# An antibody meets an S4 domain

The surface our antibody covers takes in a helix face, neighboring strands and loops, and the N-terminal tail, with hydrophobic patches set among charged side chains. It belongs to an RNA-binding S4 domain-containing protein from Micrococcales.

Target: MSNDASSPHLSIRDDMIRLGQLLKLASLAEDGVEAKALIDNGLVRVNGEIEERRGRQVHPGDTVSVNGVTLRIVRG

Starting antibody Fv: VH: EVQLVQSGAEVKKPGASVKVSCKASGYTFTWFSMHWVRQAPGQGLEWIGGINAKIGWTIYRRKFQGRVTMTADTSTSTVYMELSSLRSEDTAVYYCARFGLIALAYWGQGTLVTVSS VL: DVQVTQSPSSLSASVGDRVTITCRSSQSLLESNGLSFLSWYLHKPGKAPQLLIYEVSNRASGVPDRFSGSGSGTDFTLTISSLQPEDFATYYCMQLHDNILTFGQGTKVEIK

Antibody residues carry H: for the heavy chain or L: for the light, and target residues have no prefix. Numbering is sequential along each chain. Every structure and binding effect here is calculated, not measured.

## 1. H:Ser33Asp

With H:Ser33Asp, computed binding goes sharply down. This CDR-H1 serine pairs backbone to backbone with Asn67 and hydrogen-bonds to the backbone of Gly68. The mutant cannot be placed reliably, but a carboxylate probably sits badly so near backbone oxygens.

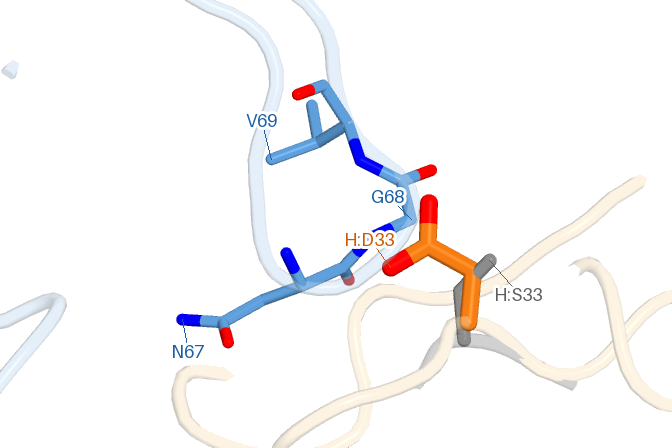
H:Ser33Asp overlaid on the working design's pose near Asn67, Gly68 and Val69, with the old side chain gray, the new orange and target residues blue. Dashes in these pictures mark polar contacts in a single prediction; the discussion ignores those that don't recur across predictions.

## 2. L:Glu31Asp

L:Glu31Asp leaves predicted binding essentially unchanged. Neither acid holds a lasting contact with the target from this CDR-L1 position, which may explain why length matters little. We keep glutamate.

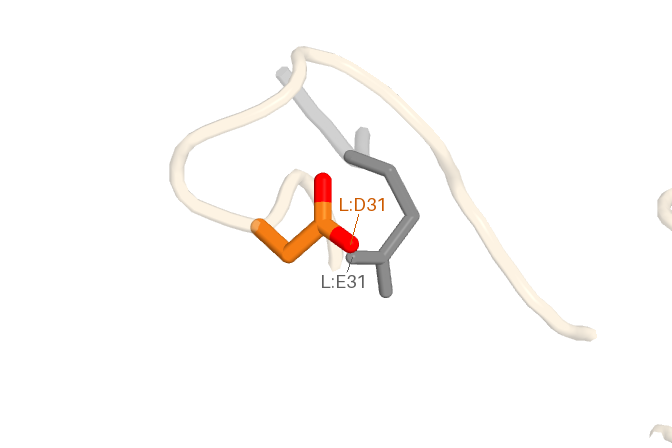
L:Glu31Asp, with no target residue close enough to draw.

## 3. L:Leu35Lys

The L:Leu35Lys mutant is about an equal predicted binder. Leucine in CDR-L1 rests against Gly48 and Glu49, whereas lysine only grazes Glu49. A new hydrogen bond from L:Asn33 to the Gly48 backbone may offset the lost packing. The working design stays as it is.

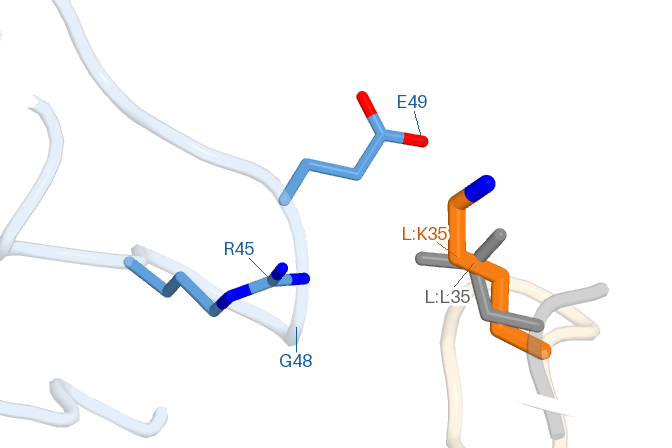
L:Leu35Lys beside Arg45, Gly48 and Glu49.

## 4. H:Ile55Ser and L:Asp98Gln

Together, H:Ile55Ser and L:Asp98Gln are predicted to destabilize the complex greatly. The CDR-H2 isoleucine lies against Met1 and Leu28, and the CDR-L3 aspartate forms a salt bridge with Arg72. We remove both hydrophobic bulk and a charge, no dependable pose emerges, and either loss could be responsible.

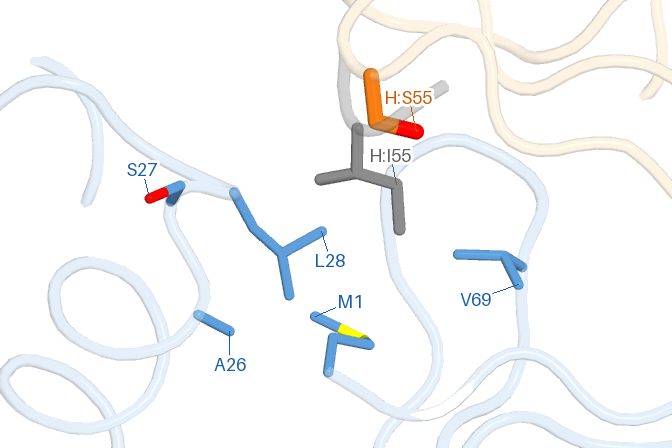
H:Ile55Ser overlaid on the working design's pose near Met1, Ser27 and Leu28.

## 5. H:Trp31Tyr and H:Asn52Gln

Combining H:Trp31Tyr with H:Asn52Gln gives a far poorer predicted binder. The CDR-H1 tryptophan hydrogen-bonds to Glu34 and covers Ala37, Leu38 and Leu43, while the CDR-H2 asparagine bonds to the Asn67 backbone. A smaller ring or a longer amide might spoil that fit, but the pose is uncertain and we cannot separate the two.

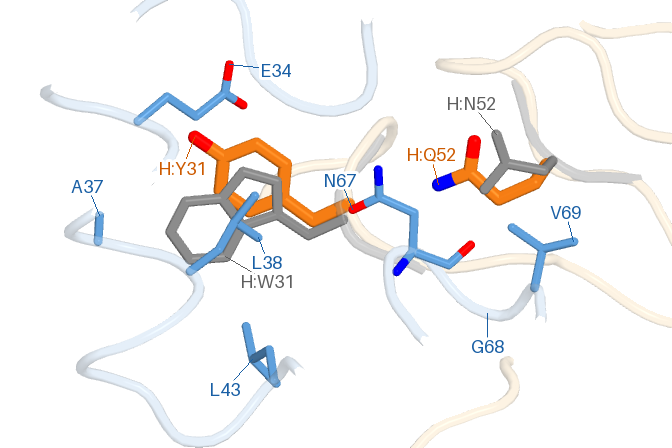
H:Trp31Tyr and H:Asn52Gln overlaid on the working design's pose near Glu34, Leu38 and Asn67.

## 6. H:Trp31Ser

H:Trp31Ser alone sends computed binding steeply down. There is no trustworthy pose, but serine is much too small to span the patch from Glu34 to Leu43. The indole seems to be an anchor, offering a broad nonpolar face and a hydrogen-bond donor at once.

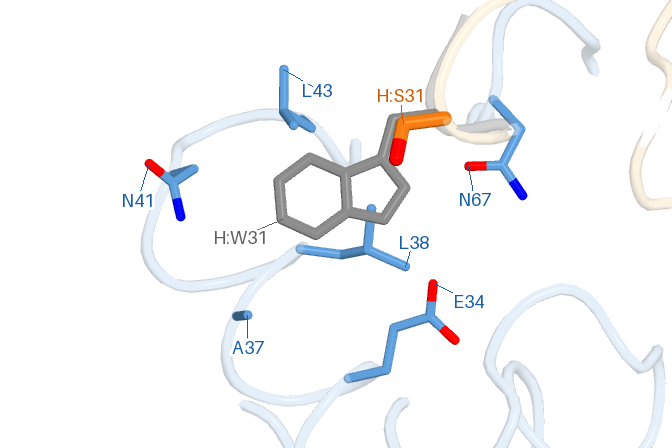
H:Trp31Ser overlaid on the working design's pose near Glu34, Ala37, Leu38 and Leu43.

## 7. L:Asn33Arg and L:Asn99Asp

The pair L:Asn33Arg and L:Asn99Asp is predicted to destabilize the complex severely. L:Asn33 hydrogen-bonds to the Asn47 backbone. L:Asn99, in CDR-L3, bonds to Ser7 and the backbones of Ser6 and Thr70. Both neutral amides become charged, and with the mutant's placement unresolved, this result singles out neither.

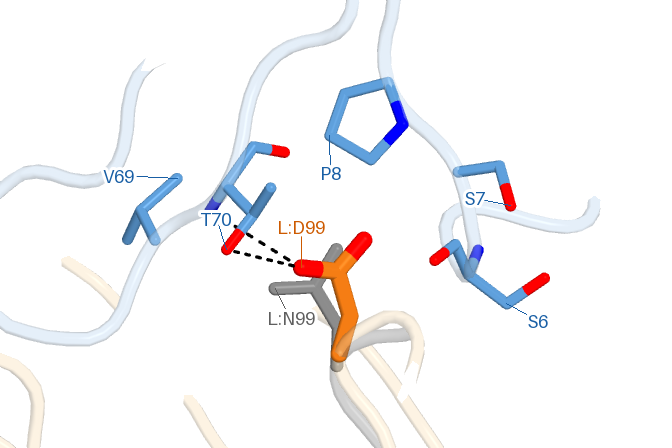
L:Asn99Asp overlaid on the working design's pose near Ser6, Ser7 and Thr70.

## 8. H:Ile102Gln

With H:Ile102Gln, computed binding goes up. Both residues pack against Arg45 from CDR-H3, and a polar amide may be a better neighbor for that charged side chain. The contacts do not really explain the gain: H:Asn52 loses its bond to Asn67, and H:Leu101 leaves Ser65 and Val66. This mutant becomes the working design.

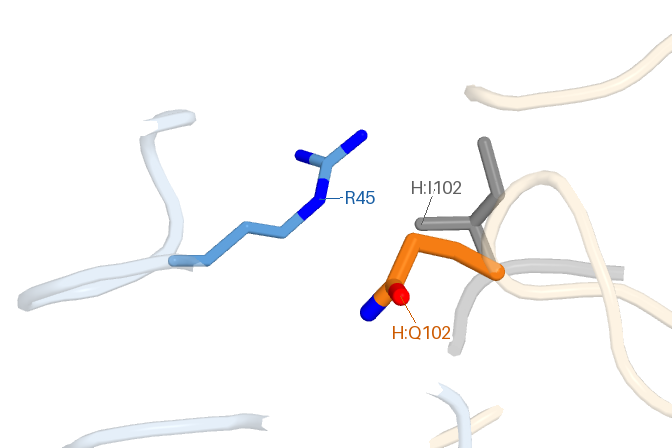
H:Ile102Gln next to Arg45.

## 9. L:Asn33Lys and L:Leu35Gly

L:Asn33Lys with L:Leu35Gly makes a better predicted binder. The asparagine by now only brushes Asn47, whereas lysine hydrogen-bonds to the Gly61 backbone and, through its own backbone, to Thr63. Glycine gives up leucine's packing against Gly48 and Glu49, perhaps freeing CDR-L1 to settle differently. The gain belongs to the pair, and we carry both forward.

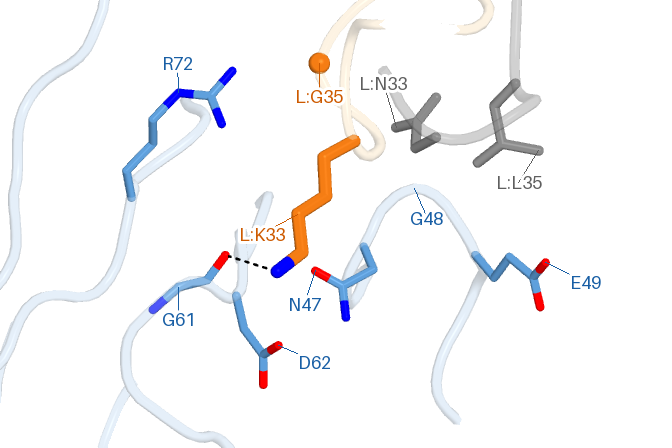
L:Asn33Lys and L:Leu35Gly among Asn47, Gly48, Glu49, Gly61 and Asp62.

## 10. H:Asn52Leu

H:Asn52Leu is predicted to stabilize the complex. The asparagine, no longer bonded to Asn67, simply leans on Val69. Leucine does the same and is plausibly a better partner for a nonpolar valine. Nearby, H:Ile55 regains contact with Met1. The leucine joins the working design.

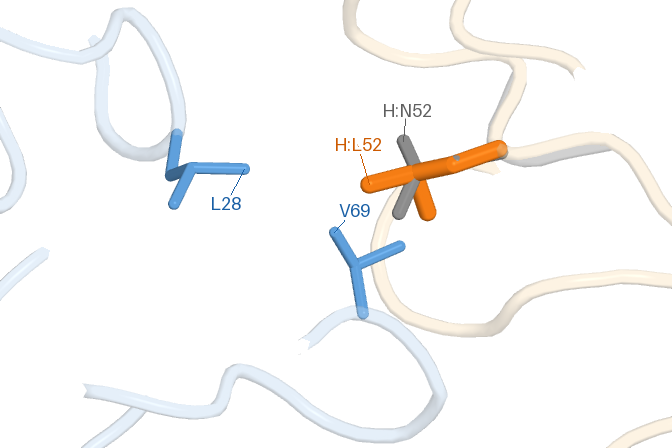
H:Asn52Leu with Leu28 and Val69.

## 11. L:Asn99Asp

On its own, L:Asn99Asp yields a much poorer predicted binder, with no reliable pose. Asparagine hydrogen-bonds to the Ser6 and Thr70 backbones. Aspartate has a similar shape, but its side chain cannot donate a hydrogen bond and probably repels carbonyl oxygens. This change may also have sufficed for the loss in mutant 7.

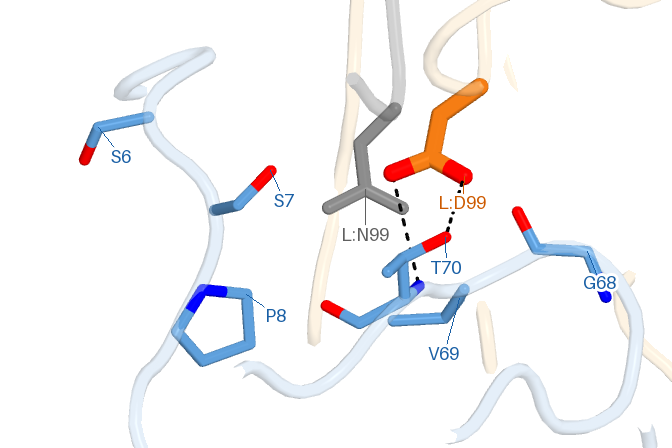
L:Asn99Asp near Ser6, Ser7 and Thr70.

## 12. H:Trp57Arg

Computed binding goes a long way down with H:Trp57Arg. This CDR-H2 tryptophan touches both Pro8 and Val69, while arginine keeps only Pro8. H:Ile55 also loses Leu28, and H:Ser33 its packing against Gly68. A flexible, charged chain apparently cannot replace a broad ring on this nonpolar patch.

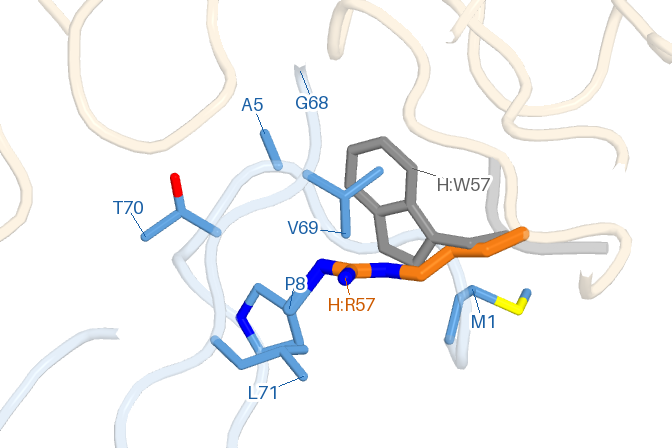
H:Trp57Arg near Met1, Pro8 and Val69.

## 13. H:Phe99Tyr

H:Phe99Tyr is predicted to destabilize the complex. Either ring lies against Asn67 and Gly68 from CDR-H3. Elsewhere, L:Ile100 gains Ala5 and H:Ile55 loses Met1, so the contacts offer no clear cause. The added hydroxyl may be costly to bury.

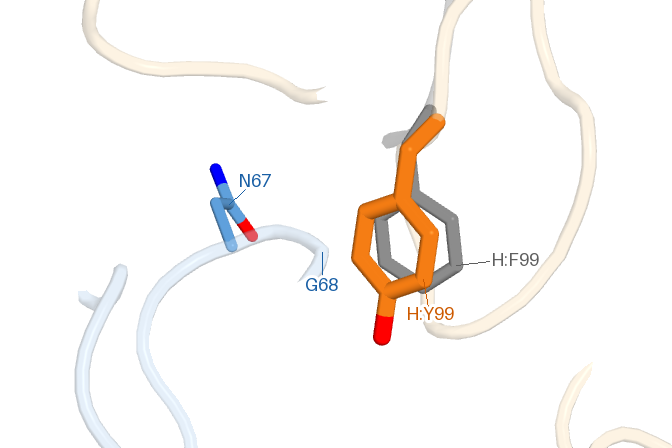
H:Phe99Tyr beside Asn67 and Gly68.

## 14. H:Ser33Arg and H:Leu101Val

With H:Ser33Arg and H:Leu101Val we get a far poorer predicted binder. Arginine reaches Gly68 and Val69 but lacks serine's backbone pairing with Asn67. In CDR-H3, valine loses leucine's faint touch on Asn67. Mutant 1 makes the serine change the likelier cause, though it is not isolated here.

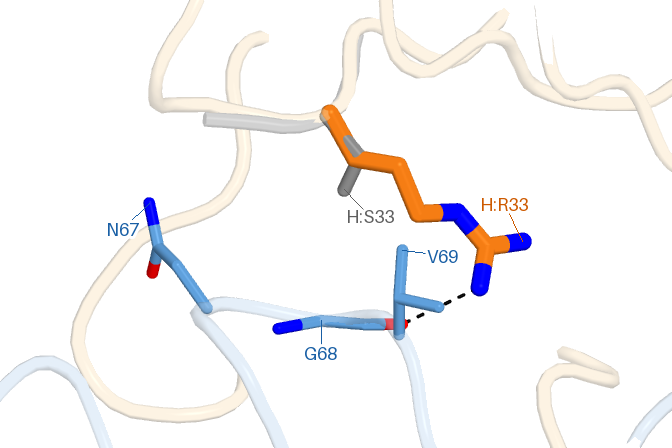
H:Ser33Arg against Asn67, Gly68 and Val69.

## 15. H:Lys54Asn and L:Ile100Leu

When H:Lys54Asn accompanies L:Ile100Leu, computed binding goes down. The CDR-H2 lysine packs against Leu28 and forms salt bridges with Glu30 and Glu34, whereas the shorter, neutral asparagine merely skims Ser27 and Leu28. In CDR-L3, leucine loses isoleucine's contact with Ser6. Lost charge pairing is a plausible reason, but either change could contribute.

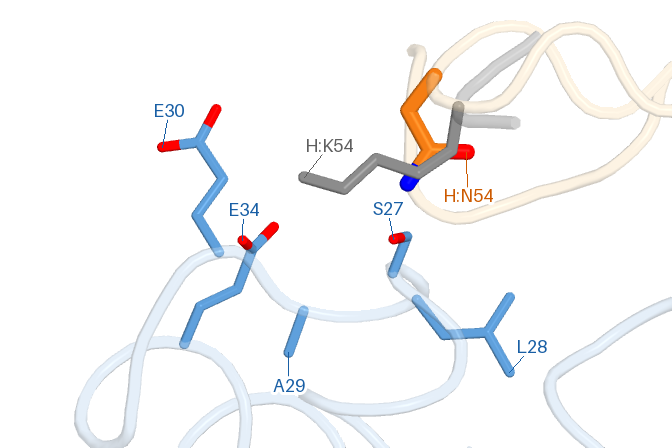
H:Lys54Asn near Leu28, Glu30 and Glu34.

## What this target asks of a binder

The best design overall is mutant 10, which carries H:Asn52Leu, H:Ile102Gln, L:Asn33Lys and L:Leu35Gly. It is a far better predicted binder than the start, and its interface is modelled with confidence.

Final design: VH: EVQLVQSGAEVKKPGASVKVSCKASGYTFTWFSMHWVRQAPGQGLEWIGGILAKIGWTIYRRKFQGRVTMTADTSTSTVYMELSSLRSEDTAVYYCARFGLQALAYWGQGTLVTVSS VL: DVQVTQSPSSLSASVGDRVTITCRSSQSLLESKGGSFLSWYLHKPGKAPQLLIYEVSNRASGVPDRFSGSGSGTDFTLTISSLQPEDFATYYCMQLHDNILTFGQGTKVEIK

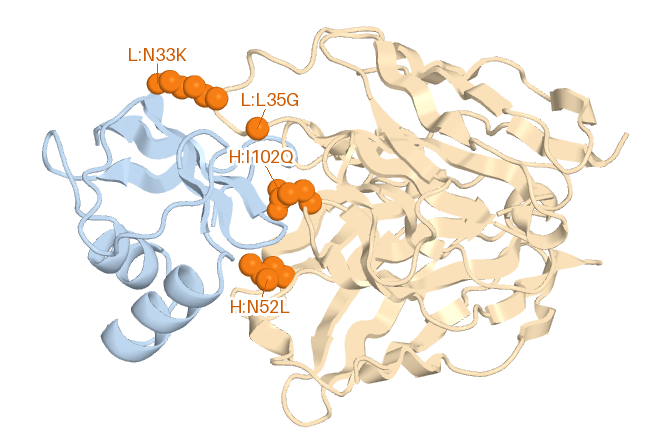
The whole final complex, with the target pale blue, the binder pale orange and side chains that differ from the start as orange spheres.

The predictions favor a largely nonpolar heavy-chain core: H:Trp31 on the helix and Leu43, H:Trp57 across Pro8 and Val69, H:Leu52 against Val69, and H:Phe99 over Asn67 and Gly68. Where the antibody meets target backbone at H:Ser33 and L:Asn99, they prefer compact, neutral hydrogen-bonding side chains.

Around that core they favor polar partners, such as H:Gln102 beside Arg45. With less direct support, they favor H:Lys54 by Glu30 and Glu34, and L:Lys33, together with L:Gly35, by Gly61 and Asp62. L:Glu55 and L:Asp98 retain modelled salt bridges with Arg45 and Arg72, though neither is tested alone.

The predictions argue against shrinking H:Trp31, adding a hydroxyl to H:Phe99, or putting charge in place of H:Ser33, H:Trp57 or L:Asn99.